# Designing a minibinder against YafQ

YafQ is a bacterial mRNA interferase, a toxin that cuts messenger RNA. The site considered here spans a short strand, the loop leading into it, two neighboring helices and a hairpin near the C-terminus.

The target sequence: MTSKKTAKDKRAVLPRSSDYTKEFLADWQRLSRSGRYDMGKLKQVMMLIIANDEPLGAEWVDHALSGNQWKNCRELHVGGNFLLIYRIEPLSKFEMVVFVRTGTHSELFK

The starting binder, a helical protein of 89 residues: MSDEEEDEAEAELIFETAKMQLKYAVRKYRRGGMSDEELLEQLRRLDRILDRLEEFFRRSGGRGALAYYIAARVLRRKVKRLIRELESR

A model of the two together, with the target as the first chain:
């Protein structure tokens, strides 16, 4: 019997391309300058998303966002009220992750 | 945030991403999860990314640009070595 190592399984294990919105870059700089946020943990989870070796662990509380503003976006918890918002976009032979926003709940949702 | 600061933040993030992509690609390859051709494709893409980062950091006057320039050169040499090894098979 042929293994279920089909194109779908291989795509699921390939690293993603990454991109960043202008808003994310501003968020990143603001949080970095603040010194109050675990930027190392943020980088860790971003690399996990990019690597795409396995589904994110339950500890990240990764989930889809609702609302037209956040169409196709997901949110996870880096820690406490510190959030990362991203979306996954298909490309011809692999996926791309776009990092959309990062910050506290109150900063990102008004 | 100025346009220059924005470009520097983006370049730094791209470099950190490239470093982790190389680490994970090599690990997956060693465990049999990636073919020679798949790894080679990833390495060639990383080489192009690192070439542009090297040039960016070389011309940058930003804080830490020299450290990133050196780091990008070092990582690119590793990537190029791996490409040569795969192509010589």
């Amino acid at each position: 019997m042929t293994s279920k190592k089909t194109a779908k399984d291989k795509r699921a294990v390939l690293p993603r391309s990454s991109d960043y919105t202008k808003e994310f870059l501003a968020d990143w700089q603001r949080l970095s300058r603040s010194g109050r946020y675990d930027m190392g943990k943020l980088k860790q989870v971003m690399m996990l998303i990019i690597a795409n070796d396995e589904p994110l662990g339950a500890e990240w509380v990764d989930h889809a966002l609702s609302g037209n503003q956040w169409k196709n976006c997901r949110e996870l918890h880096v820690g406490g009220n510190f959030l990362l918002i991203y979306r996954i976009e298909p490309l011809s032979k692999f996926e791309m992750v776009v990092f959309v926003r990062t910050g506290t709940h109150s900063e990102l949702f008004k | 945030m100025s346009d220059e600061e924005e470009d520097e933040a983006e370049a730094e993030l791209i470099f950190e991403t490239a470093k982790m992509q190389l680490k994970y690609a090599v690990r997956k390859y060693r465990r049999g999860g990636m073919s020679d051709e798949e790894l080679l494709e990833q390495l060639r893409r990383l080489d192009r990314i690192l070439d542009r980062l090297e040039e960016f950091f070389r011309r940058s006057g930003g804080r830490g640009a020299l450290a990133y320039y050196i780091a990008a050169r070092v990582l690119r040499r590793k990537v190029k070595r791996l490409i040569r090894e795969l192509e010589s098979r």

All structures and binding outcomes here are computed, not measured. Each mutant is made from the best design so far, called the parent, and compared with it. Substitutions are always in the binder.

1. Is the predicted binding of M20Y+M34A+Q42M+R45H weaker than that of the starting design, or stronger? Result: stronger, most likely, so it becomes the parent. Q42 only grazes the target's P15, whereas M42 packs against both P15 and F94, nonpolar rings that suit methionine. A34 finds the target's L14, H45 trades arginine's hydrogen bond to target S17 for packing, and Y20 keeps the contact with target M47. No single substitution can claim the gain.

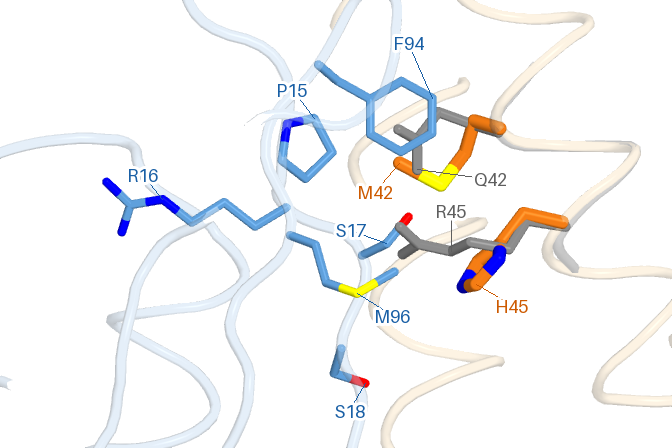
R45H and Q42M near target P15, S17 and F94, with old side chains gray, new ones orange and target residues blue. Dashes in these pictures mark polar contacts in a single prediction; a bond that most other predictions lack is treated as absent in the text.

2. What does E10H do to binding? Result: the predicted effect is neutral, and the parent stays. Glutamate at this first-helix position rests on the target's L25. Histidine keeps that contact, adds packing on Y20 and hydrogen-bonds to D19. Binder T17 loses touch with target M47, however, which may offset the additions.

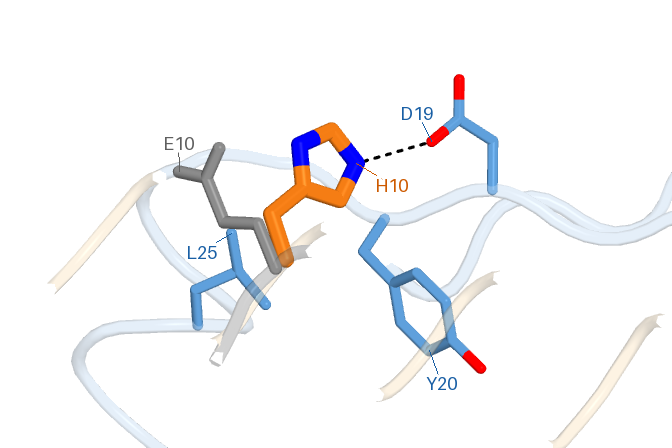
E10H beside target D19, Y20 and L25.

3. Does A9L compromise binding? Result: no, it brings a large predicted improvement and is kept. Alanine, early in the first helix, hardly reaches the target's W28. Leucine packs against Q29 and S32, and a backbone-mediated hydrogen bond forms with W28. The larger side chain probably fills space that alanine leaves empty beside the target helix.

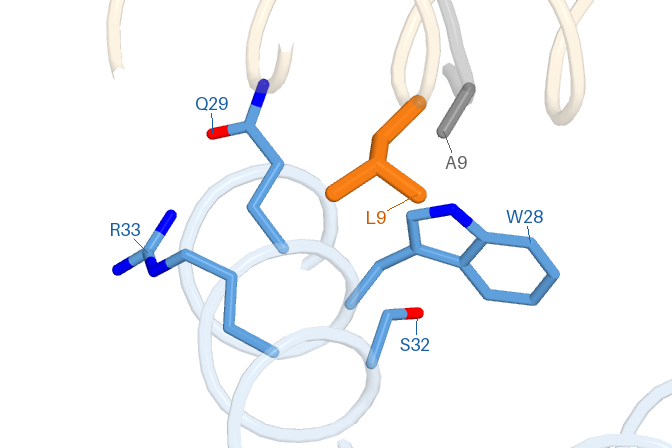
A9L next to target W28, Q29, S32 and R33.

4. Is A25Q worth making? Result: probably not, as binding is predicted to fall sharply. A25 sits in the first helix, just brushing the target's P15. With glutamine, the binder has no reliable modelled placement, so there are no new contacts to inspect. A longer, polar side chain may simply not fit here.

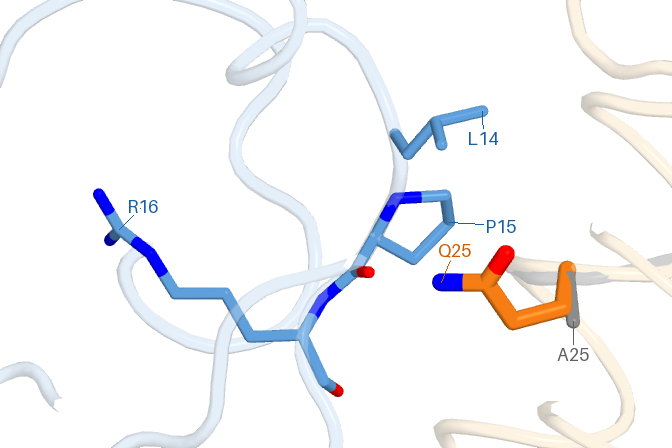
A25Q overlaid on the parent's pose, near target L14, P15 and R16.

5. Is E38Q expected to be a stronger binder than the parent? Result: no, it is predicted to be weaker. E38, in the second helix, forms a salt bridge with the target's R11 and packs on L14 and K93. Glutamine has nearly the same shape but no charge, and makes only glancing contact with target A12 and L14. Losing the charge pair is a likely cause, though binder L9 also sheds contacts.

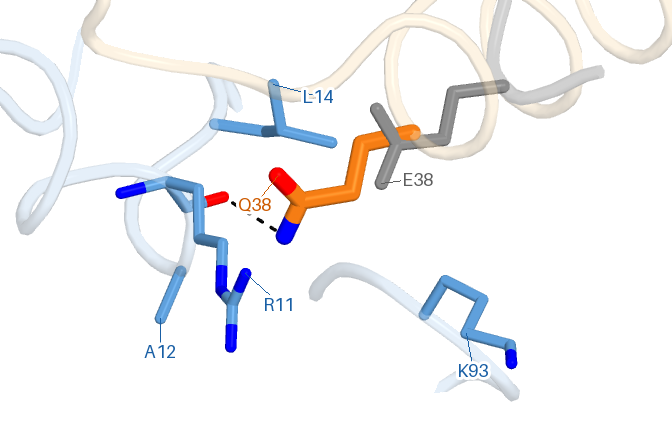
E38Q among target R11, A12, L14 and K93.

6. With E10V, would you call the modelled binder stronger or weaker? Result: weaker, by prediction. In this parent, E10 hydrogen-bonds to the target's Y20 and packs on L25. Valine packs on L25 and Q29, but its side chain cannot hydrogen-bond, and its branched shape is less comfortable in a helix. Since histidine is tolerated, the position seems to prefer a polar group.

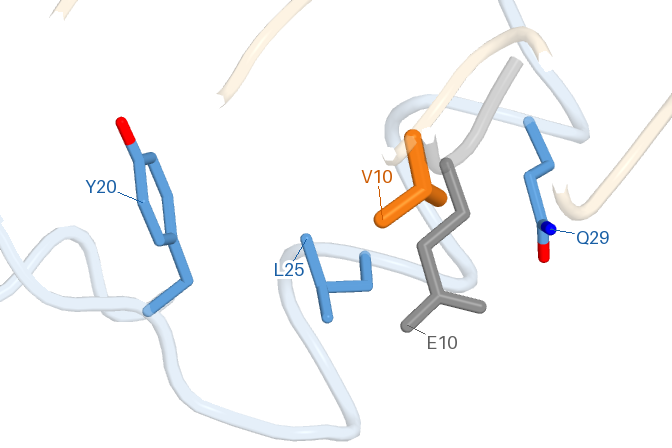
E10V with target Y20, L25 and Q29.

7. Is M42E predicted to weaken binding or strengthen it? Result: most likely weaken it, and by a lot. M42 reaches from the second helix to the target's P15 and F94, and the glutamate mutant finds no convincing pose. Pressing a carboxylate against these rings would strip away its water with nothing in return, a plausible explanation.

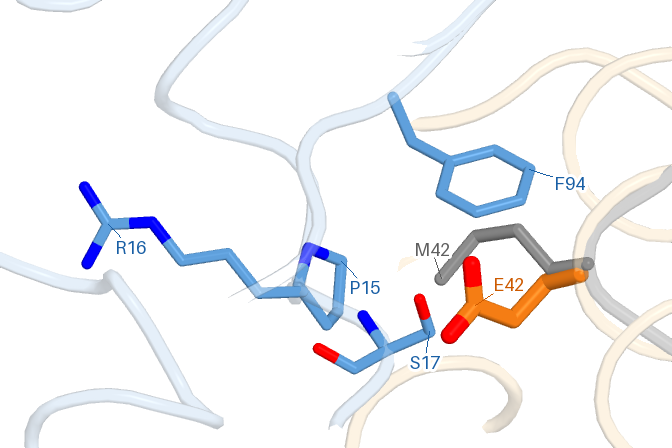
M42E overlaid on the parent's pose, near target P15, R16, S17 and F94.

8. How does Y24R affect binding? Result: the predicted effect is strongly negative. Y24, in the first helix, packs on the target's A51. Arginine instead touches P15 and forms a salt bridge with D53, while binder L9 and L13 lose contacts farther along the helix. The new charge pair apparently cannot replace an aromatic ring on this largely nonpolar surface.

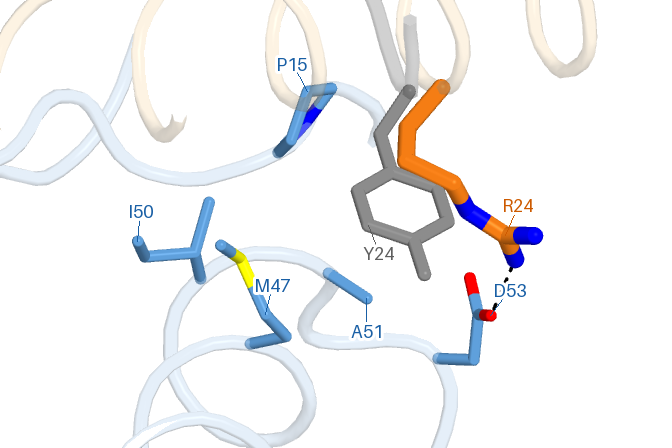
Y24R among target P15, M47, I50, A51 and D53.

9. Does I14K compromise binding? Result: no, it is a predicted improvement and carries forward. Isoleucine at this first-helix position packs on the target's Y20. Lysine preserves that packing while its charged tip forms a salt bridge with D19, which probably helps. In the same model, binder E10 lies close to target D19, putting two negative charges together.

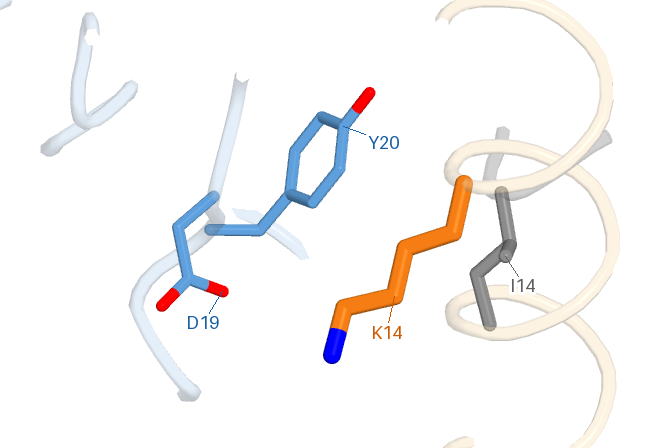
I14K beside target D19 and Y20.

10. Is E10H worth making in the current parent? Result: probably, yes. A gain in binding is predicted, and it is kept. Histidine replaces the repulsion from the target's D19 with a hydrogen bond, and packs on Y20 as well as L25. The parent of mutant 2 showed no such repulsion, which may be why the same substitution made no difference there.

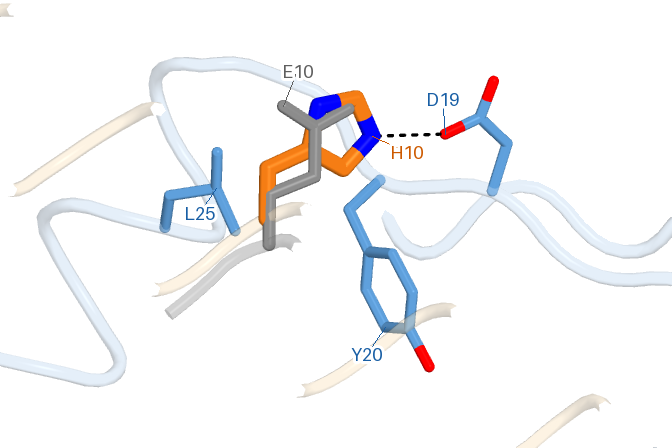
E10H with target D19, Y20 and L25.

11. Is T17Y expected to be a stronger binder than the parent? Result: no, it is predicted to be far weaker. T17, midway along the first helix, hydrogen-bonds to the target's S18 and Y20 and packs on I50. The tyrosine mutant cannot be placed on the target with any certainty. Its ring is probably too bulky for this central spot.

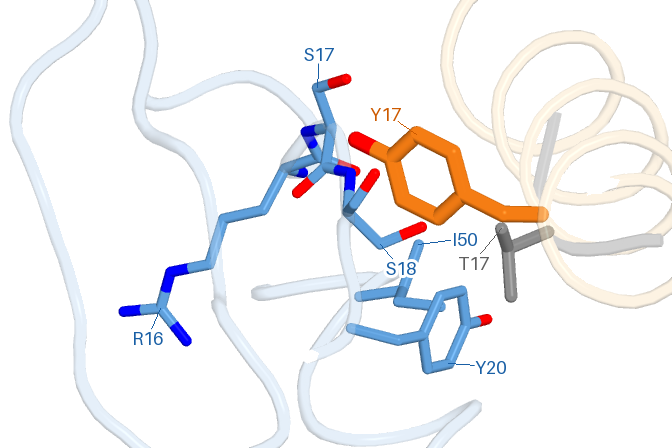
T17Y overlaid on the parent's pose, near target S18, Y20 and I50.

12. Would you call E6G+L9F+Y20F+K28P stronger or weaker? Result: much weaker, by prediction. G6 gives up packing on the target's K22 and L25. P28 loses lysine's salt bridge with target D53 and its hydrogen bond to the V13 backbone. Both phenylalanines broaden their packing, F9 onto target Q29 and F20 onto I50 and A51. Glycine and proline tend to destabilize helices and are natural suspects, but the blame cannot be apportioned.

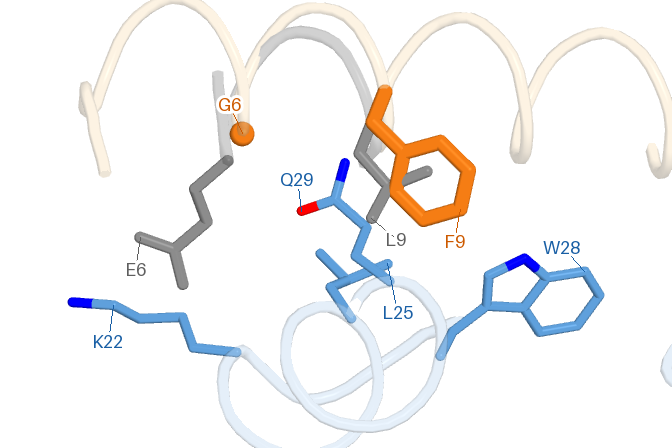
L9F and E6G near target K22, L25, W28 and Q29.

13. Is the predicted binding of E6R+T17D weaker than the parent's, or stronger? Result: stronger, most likely, and it becomes the parent. D17 retains threonine's hydrogen bonds to the target's S18 and Y20 and adds a salt bridge with K43. Nearby, binder Q21 gains hydrogen bonds to target S18 and the R16 backbone. R6 packs much as glutamate did, but puts a positive charge near target K22. Aspartate looks the likelier contributor, though neither substitution is tested alone.

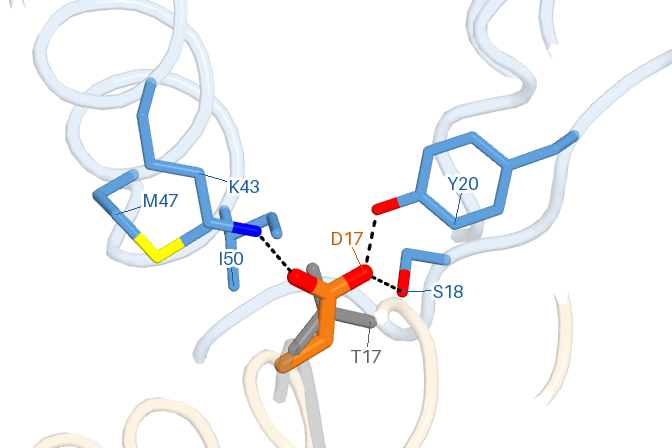
T17D among target S18, Y20, K43, M47 and I50.

14. What is the effect of M42K on binding? Result: strongly negative, the prediction says. Lysine resembles methionine in length, yet the packing on the target's P15 and F94 gives way to a model with no dependable pose. With glutamate faring just as badly, the trouble seems to be charge of either sign on a nonpolar patch.

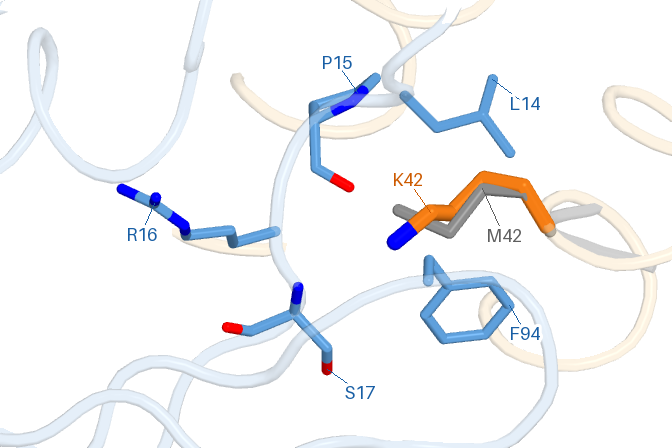
M42K overlaid on the parent's pose, near target L14, P15 and F94.

15. Does L9R+L13S+K14R+G33E compromise binding? Result: yes, it is predicted to. R9 abandons leucine's packing on the target's L25 and W28, and S13 touches target Y20 but no longer W28. R14 forms a salt bridge with target D19, while E33, in the loop, only skims target V13. Losing both leucines is a plausible cause, although the substitutions are not separated.

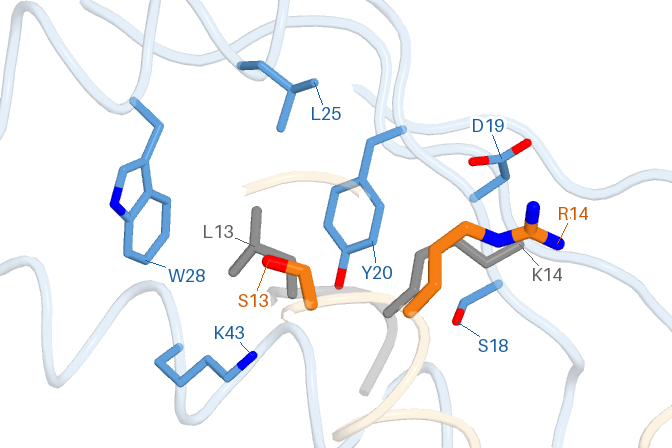
K14R and L13S near target D19, Y20, L25 and W28.

16. Is I49L worth making? Result: not for binding, as no change is expected, and the parent stays. I49, in the second helix, is at the very edge of the target's S17, and leucine makes no lasting contact. Exchanging similar nonpolar side chains at the fringe of the interface would be expected to matter little.

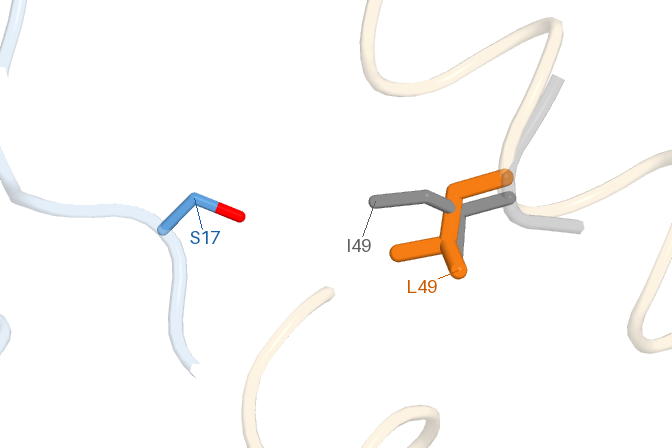
I49L near target S17.

17. Is D17L expected to be a stronger binder than the parent? Result: no, it is predicted to be far weaker. Leucine still packs on the target's Y20 and I50, but forfeits aspartate's hydrogen bonds to S18 and Y20 and its salt bridge with K43. Taken with the threonine and tyrosine results, this suggests that the position needs a side chain both compact and polar.

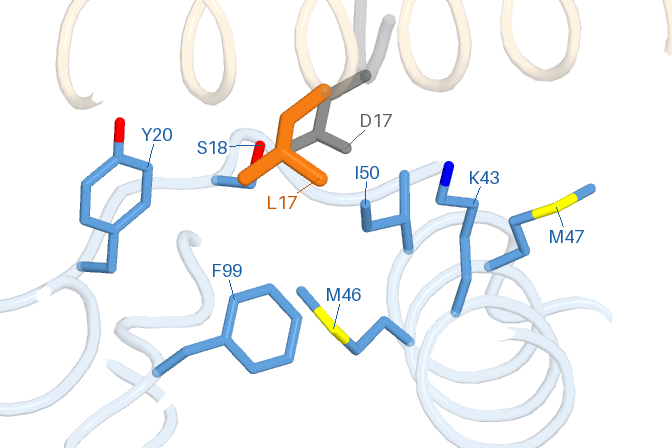
D17L among target S18, Y20, K43, M47 and I50.

The best design overall is mutant 13, which carries E6R+A9L+E10H+I14K+T17D+M20Y+M34A+Q42M+R45H. It is predicted to bind far better than the starting design, and its interface is modelled with confidence.

Its sequence: MSDEERDELHAELKFEDAKYQLKYAVRKYRRGGASDEELLEMLRHLDRILDRLEEFFRRSGGRGALAYYIAARVLRRKVKRLIRELESR

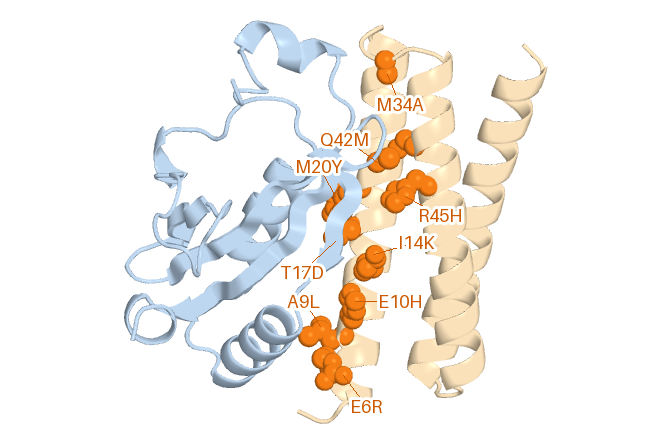
The final complex, with the target pale blue, the binder pale orange and side chains that differ from the start as orange spheres.

So what does YafQ want from a binder? The predictions favor a long helix with a polar center and nonpolar contacts on either side. At the center, binder position 17 does best with a small hydrogen-bonding residue, here an aspartate meeting the target's S18, Y20 and K43. Histidine at 10 and lysine at 14 suit the target's strand around D19.

On one side, leucine at 9 covers the target's L25 and W28, supported by leucine at 13. On the other, the predictions favor tyrosine at 24 against target A51 and P15, a small residue at 25, and methionine at 42 on P15 and F94. Glutamate at 38 is preferred to its neutral amide. Binder K28 pairs with target D53, though its contribution is never isolated.

The predictions argue against either charge at binder position 42, arginine at 24, a bulky or purely nonpolar residue at 17, glutamine at 25 and valine at 10. They also suggest caution with glycine or proline in the binding helix, and with trading nonpolar packing for a salt bridge.